# Mutating a minibinder against a halobacterial peroxiredoxin

The target is a thioredoxin-dependent peroxiredoxin from Halobacteria.

Target sequence: MVTVGDAAPSFELPGTGGSDTEVPTYRLDDALGDGPVVLAFYAFDFHPGCAEQLCSIRDLSWFDVDPDVSVFGISTDRVFSHRAFAEQHDIDFPLLSDSDGGVAEAYDVFRSELLGHRRVSKRALFLLDTEGTVRYRWVGEGPEATPNLTPLYEALEEVSD

Starting binder sequence: GQTVFRQIVRYYGVDEDLLEDLWEEFEDYFEEELADMLEYSPSPEYFYFGFYRAFYLNAQEEFIEEYVAANN

The predicted pose of the binder on its target:
């Protein structure tokens, strides 16, 4: 189980943030080279609770704490679903496509089924420092679990000093 | 709509002259995928508007990916 103090599993995933005909690839190691990383795993695009979670993350002033922080949302949906979801909710950070669930499995947040969707992520939040060490972890215990973002924000303040 | 489908077709390098034909094939494909999913998950509350939309959009990309694999 990936917990605070562990080395975060590496990944390379396609995501949003490109043009209509380009799908950028995001590497965790590259993002860690720039600064701390926030990972927000969620079950699937357009779910009202997942939308609320991502909108809450969008509304935080991450760059006031650390201008080098990278924030990523991750689900098993495909990139073109992510693009539509991000556009609908004005999500301004990349949404990454873990289409086979391998990253969710590596982070121990994989769920075989939720609400008829197979191979989805649990709702989860991770903060990774620039050495790739997990500094904060929250995993939702049920379909209605809502994270408190204050501890995550405080953890970011600690690693950014 | 076909806006996202057109983006997918362009991304996978499929000839856009085929768009309308592929869209018609996708509609048949999706009817089967939806029927299978409903047989497996019979409750209507699993079809929140957003839940259906993710399923629908993911199916579009899966269809084009399979088409490309079959025609390479």
């Amino acid at each position: 189980m990936v917990t605070v103090g562990d080395a975060a599993p590496s990944f390379e995933l396609p995501g949003t943030g490109g043009s209509d005909t380009e799908v950028p690839t995001y590497r965790l190691d590259d993002a860690l080279g720039d600064g701390p990383v926030v990972l927000a795993f969620y079950a699937f695009d357009f779910h009202p609770g997942c939308a609320e979670q991502l909108c809450s993350i969008r509304d935080l002033s991450w760059f006031d704490v650390d201008p080098d922080v990278s924030v990523f949302g991750i689900s098993t949906d495909r990139v073109f679903s992510h693009r539509a979801f991000a556009e609908q909710h004005d999500i301004d950070f990349p949404l990454l496509s873990d289409s086979d669930g391998g990253v969710a499995e590596a982070y121990d947040v994989f769920r075989s089924e939720l609400l008829g969707h197979r191979r989805v992520s649990k709702r989860a939040l991770f903060l990774l420092d620039t050495e790739g060490t997990v500094r904060y972890r929250w995993v939702g215990e049920g379909p209605e679990a809502t994270p408190n973002l204050t501890p995550l924000y405080e953890a970011l303040e600690e690693v950014s000093d | 709509g076909q806006t996202v489908f057109r983006q997918i077709v362009r991304y996978y390098g499929v000839d856009e002259d085929l768009l309308e034909d592929l869209w018609e094939e996708f509609e048949d494909y999706f009817e089967e995928e939806l029927a299978d999913m409903l047989e497996y998950s019979p409750s209507p509350e699993y079809f929140y508007f957003g839940f259906y939309r993710a399923f629908y959009l993911n199916a579009q990309e899966e269809f084009i990916e399979e088409y490309v694999a079959a025609n390479n």

All structures and effects on binding are computational predictions, not measurements.

## Y46E and R53E

Both mutations fall in the binder's third helix, where Tyr46 rests against target Leu115, and Arg53 lies on target Phe46 while hydrogen-bonding to target Gln88. Once both become glutamate, the binder is predicted to bind far more loosely. No reliable bound pose emerges. Short, acidic side chains probably cover these hydrophobic residues poorly, though either mutation could be responsible. The starting design remains the current lead.

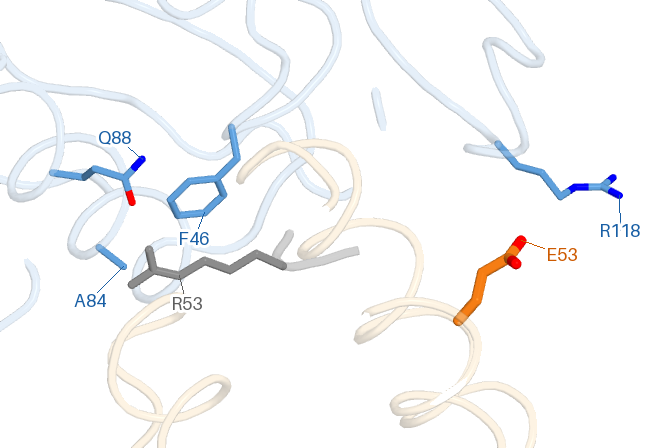
R53E overlaid on the lead's pose near target Phe46 and Gln88, with the old side chain gray, the new one orange and target residues blue. Dashes in these pictures mark polar contacts in a single prediction; the text follows the consensus of the predictions, so the two can differ.

## R53Y and E61L

This mutant replaces Arg53 along with Glu61, a third-helix residue that touches target Phe80 and forms a salt bridge with target Arg78. For the binder carrying R53Y and E61L, predicted association is strongly disfavored relative to the current lead. Its placement on the target is uncertain. Leucine cannot form the salt bridge, a plausible cost that cannot be separated from the loss of Arg53.

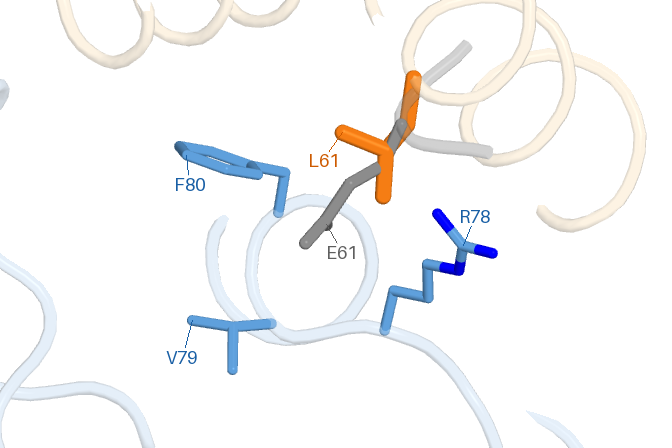
E61L beside target Arg78, Val79 and Phe80.

## G50T, F51Q and A54S

In the binder's third helix, Gly50 grazes target Asp45 and Phe46, Phe51 sits against target Phe44, Leu115 and His117, and Ala54 meets target Asp45. The triple mutant shows essentially unchanged binding in the prediction and is not kept. Thr50 reaches target His47 and Pro48, Gln51 retains target Phe44 and Leu115 but loses His117, and Ser54 stays on target Asp45. Gains and losses may cancel.

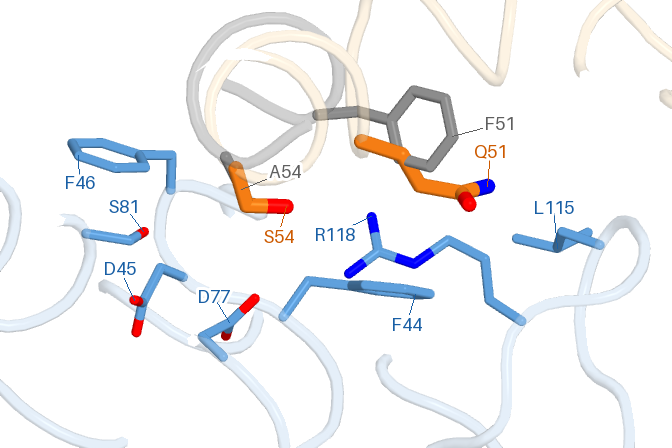
F51Q and A54S with target Phe44, Asp45 and Leu115.

## Y11Q and Y48M

Tyr11, in the binder's first helix, lies against target Val23 and Phe80, while Tyr48 in its third helix makes no lasting target contact. On a quick computational pass, Y11Q with Y48M seems to hurt binding. Gln11 touches the same two residues, and Met48 still has no steady partner. Glutamine may cover the hydrophobic patch less well than a ring does, but an indirect effect of Y48M is also possible.

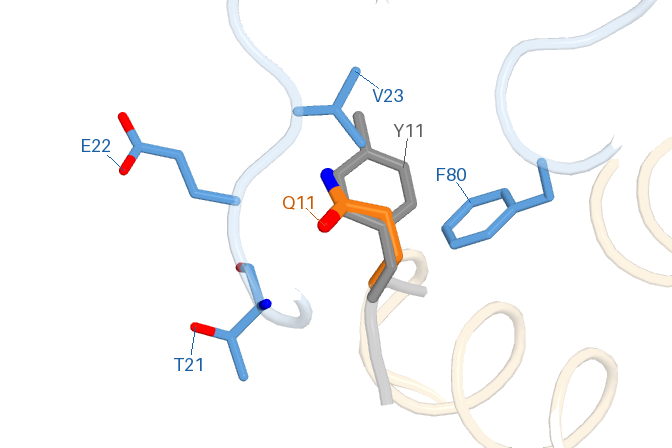
Y11Q beside target Val23 and Phe80.

## Y12E

The binder's Tyr12, also in the first helix, only brushes target Arg78. The Y12E form is predicted to grip the target less tightly. Glu12 finds no stable contact, although binder Glu62 gains a salt bridge to target Arg78. The contacts do not readily explain the decline; perhaps the tyrosine helps hold the binder's helices in place.

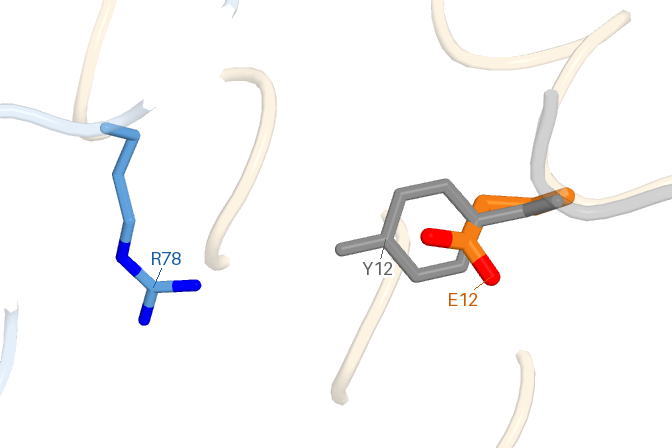
Y12E with target Arg78.

## Y11V, E61Q and E62W

Here the binder gives up Tyr11, which covers target Val23 and Phe80, Glu61, which engages target Arg78 and Phe80, and Glu62, which skims that arginine. With all three mutations in place, it is expected to bind much more loosely. The modelled complex is too uncertain to show contacts. Removing an aromatic ring and two negative charges likely weakens both packing and charge pairing.

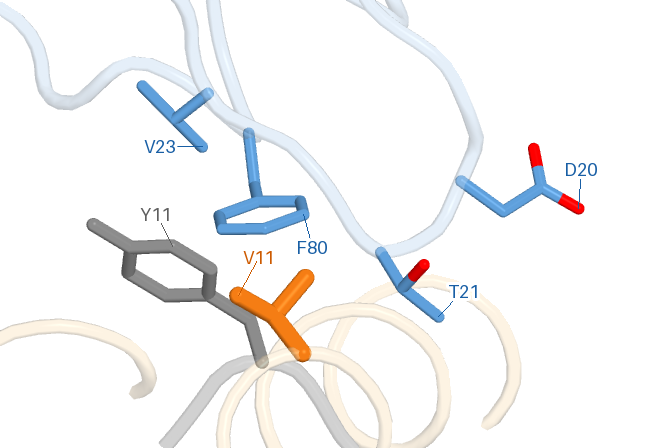
Y11V overlaid on the lead's pose near target Val23 and Phe80.

## N58K, E61L and E62Q

Asn58, in the binder's third helix, hydrogen-bonds to target Asp77 and the backbone of target Arg78. Binder Glu61 pairs with that arginine, and Glu62 lies at its fringe. With N58K, E61L and E62Q, computed association is heavily disfavored against the current lead. There is no dependable pose to inspect, but removing two acids and adding a lysine probably makes this surface inhospitable to arginine.

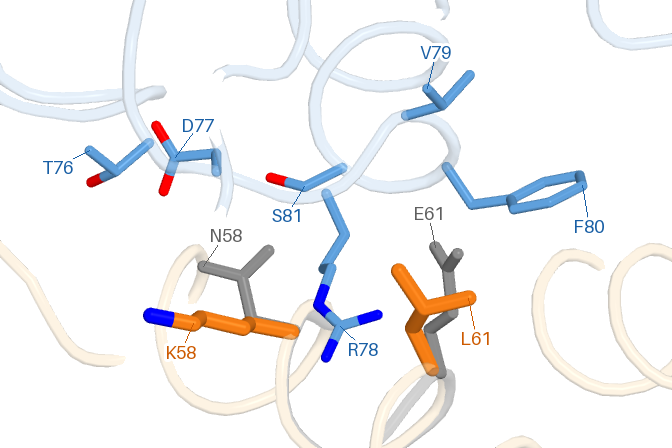
N58K and E61L overlaid on the lead's pose near target Asp77, Arg78 and Phe80.

## E62D

This mutation shortens binder Glu62, in marginal contact with target Arg78, by one methylene group while preserving its charge. The E62D mutant shows improved predicted binding. Asp62 forms a salt bridge with the arginine, perhaps because the shorter, less flexible side chain holds its carboxylate in a better position. This mutant becomes the current lead.

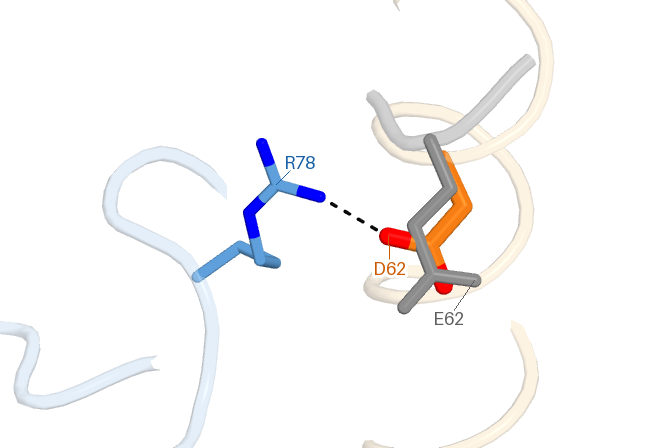
E62D with target Arg78.

## S41V

Ser41 sits in the loop between the binder's second and third helices, just within reach of target Leu115. At first look, the prediction is that S41V hurts binding, so it is set aside. Valine makes no closer contact, and a salt bridge that the lead has between binder Arg10 and target Asp20 disappears. A branched residue in the loop might shift how the binder sits.

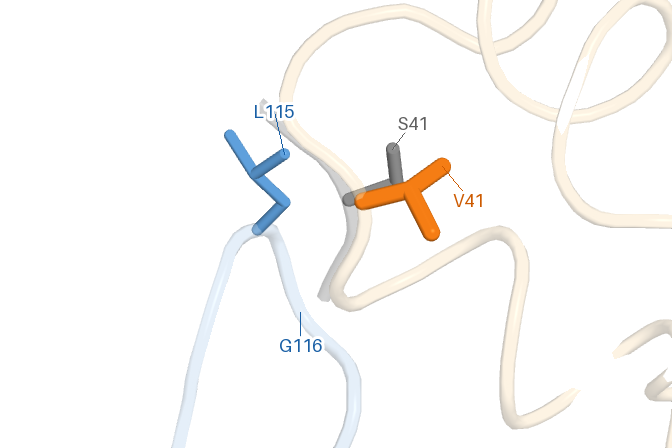
S41V near target Leu115 and Gly116.

## Y40R

Tyr40, at the end of the binder's second helix, lightly touches target Gly116. The Y40R form is modelled as gripping about as tightly as the current lead, which stays in place. Arg40 hydrogen-bonds to the backbone of target Gly116 but comes close to the like-charged target Arg118. Binder Val4 also loses contact with target Phe80, and binder Arg10 its bridge to target Asp20. These costs may offset the new bond.

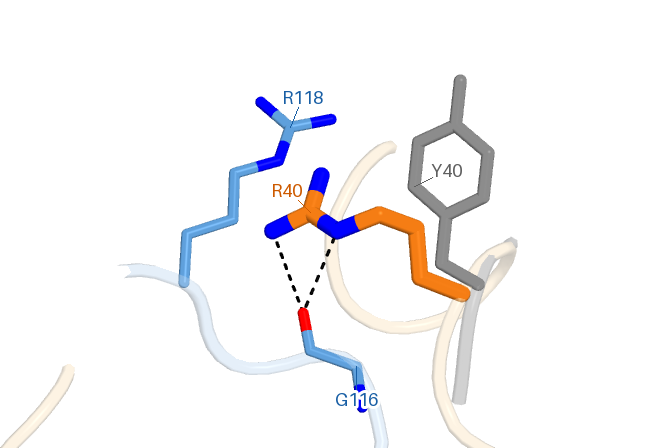
Y40R near target Gly116 and Arg118.

## S41V, G50T and F51S

In the current lead, Ser41 grazes target Leu115, Gly50 skims target Phe46, His47 and Pro48, and Phe51 presses against target Phe44, His47, Leu115 and His117. Once S41V, G50T and F51S are introduced, the binder is predicted to bind more tightly, and all three carry forward.

Thr50 settles on target His47 and Pro48. Ser51 touches target Phe44 and hydrogen-bonds to target His117, which binder Phe55 now also contacts, while Val41 remains peripheral. Shrinking residue 51 may let the helix fit more closely. No single mutation can take the credit, but S41V shows that a change unfavorable alone can belong to a favorable combination.

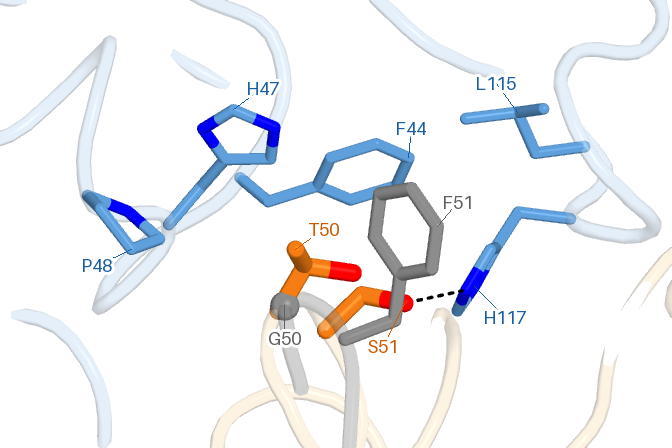
F51S and G50T with target Phe44, His47, Pro48 and His117.

## Y40R and S51T

Binder Tyr40 still only brushes target Gly116, while Ser51 contacts target Phe44 and His117. For the binder carrying Y40R and S51T, predicted association is favored over the current lead, which it replaces.

Thr51 preserves the serine's contacts and hydrogen bond. Arg40 again bonds to the backbone of target Gly116 near target Arg118, and binder Val4 leaves target Phe80. Since Y40R was neutral earlier, threonine's extra methyl group may be what helps, although the arginine could behave differently in this background.

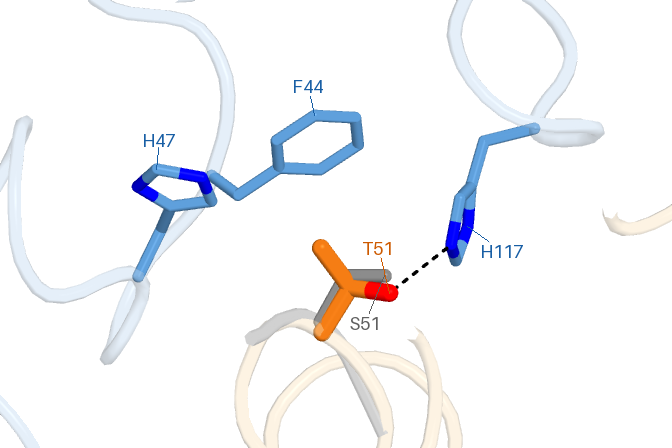
S51T with target Phe44, His47 and His117.

## R53E, N58S and E61L

These mutations replace three hydrogen-bonding binder residues: Arg53 bonds to target Gln88, Asn58 to target Asp77 and Arg78, and Glu61, besides its salt bridge, to the backbone of target Phe80. The mutant shows sharply reduced binding in the prediction. Much of the packing survives, and Ser58 still bonds to the backbone of target Arg78. The other polar links vanish, as does a hydrogen bond from binder Tyr12 to that arginine, suggesting that packing alone is insufficient here.

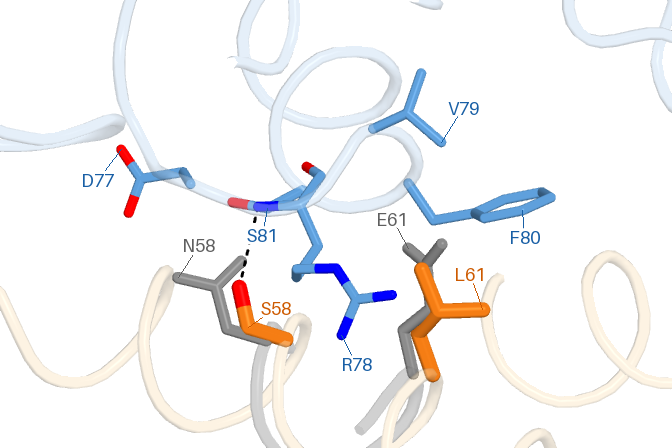
E61L and N58S near target Asp77, Arg78 and Phe80.

## Y46E, T51Q and A54S

Binder Tyr46 now hydrogen-bonds to target His47 and Glu144 as well as touching target Leu115. Thr51 meets target Phe44 and His117, and Ala54 meets target Asp45. A quick computational read suggests that this trio of mutations hurts binding. Glu46 has no steady contact, whereas Gln51 and Ser54 retain their partners and Gln51 adds target Leu115. Losing the tyrosine is the likeliest cause, though it is not tested alone.

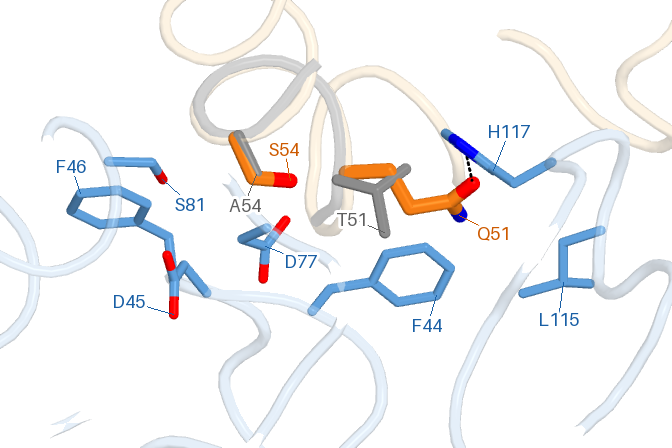
T51Q and A54S with target Phe44, Asp45, Leu115 and His117.

## T50V, R53V and L57H

Along the binder's third helix, Thr50 contacts target His47 and Pro48, Arg53 engages target Phe46 and Gln88, and Leu57 rests on target Phe46 and Ser81. This form of the binder is expected to grip far less tightly. No trustworthy pose results. Two of the mutations alter the side chains covering target Phe46, so disruption of that patch is a reasonable guess.

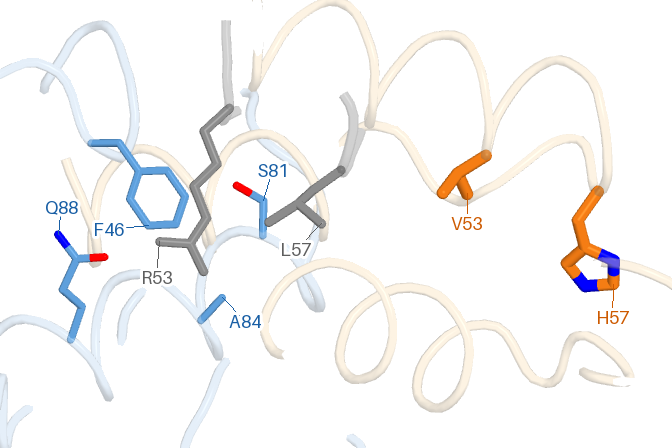
L57H and R53V overlaid on the lead's pose near target Phe46, Ser81 and Gln88.

## F47V

Phe47, early in the binder's third helix, leans on target His117. Once valine takes its place, the binder is predicted to bind more loosely. Val47 only grazes target Leu115, and binder Pro42 loses its contact with that leucine. Binder Arg40 gains a salt bridge to target Glu113 and packing against target Gly116, but these apparently do not make up for the missing ring.

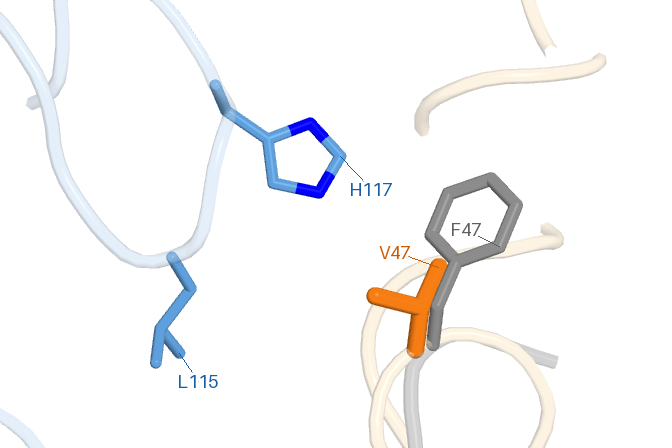
F47V near target Leu115 and His117.

## Y11F

This mutation removes the hydroxyl from binder Tyr11, which lies on target Val23 and Phe80. For the binder carrying Y11F, computed association is on par with the current lead, which is retained. Phe11 keeps both contacts, suggesting that the ring does the work and the hydroxyl adds little.

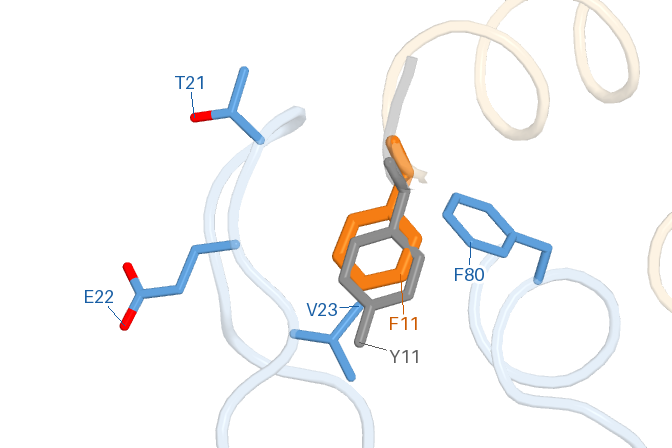
Y11F beside target Val23 and Phe80.

## The design with Y40R, S41V, G50T, F51T and E62D

The best design of the series carries these five mutations. It has a confidently modelled interface and is predicted to bind far better than the starting binder.

Final binder sequence: GQTVFRQIVRYYGVDEDLLEDLWEEFEDYFEEELADMLERVPSPEYFYFTTYRAFYLNAQEDFIEEYVAANN

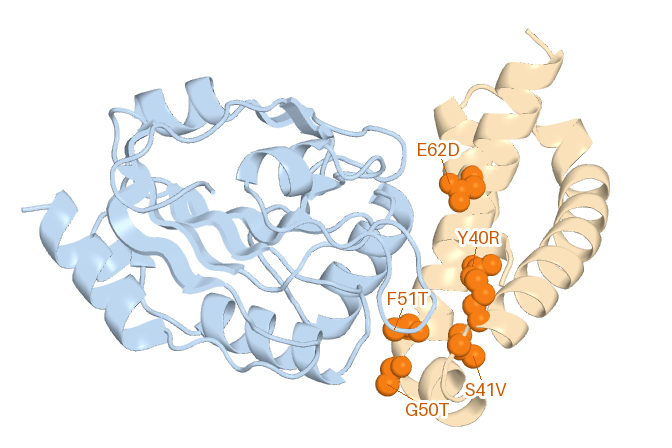
The whole final complex, with the target pale blue, the binder pale orange and side chains that differ from the start as orange spheres.

## What this target wants from a binder

The predictions favor an interface carried mainly by the binder's third helix. Around target Arg78, they favor acids at binder positions 61 and 62, with aspartate preferred at 62, and Asn58 hydrogen-bonding alongside. Binder Glu65 supplies another salt bridge, though it is never varied.

Facing target Phe44, His47, Pro48 and His117, the favored combination has small, hydroxyl-bearing threonines at binder positions 50 and 51. Larger side chains appear to suit the surrounding binder sites: Tyr46 on target Leu115, Phe47 on target His117, and Arg53 and Leu57 over target Phe46. In the first helix, either tyrosine or phenylalanine serves at position 11, and tyrosine is preferred to glutamate at 12.

The predictions argue against shrinking binder Phe47 to valine or introducing S41V alone. They also disfavor every mutant that replaces binder Tyr46, Arg53, Asn58 or Glu61, although that evidence comes entirely from combined mutations.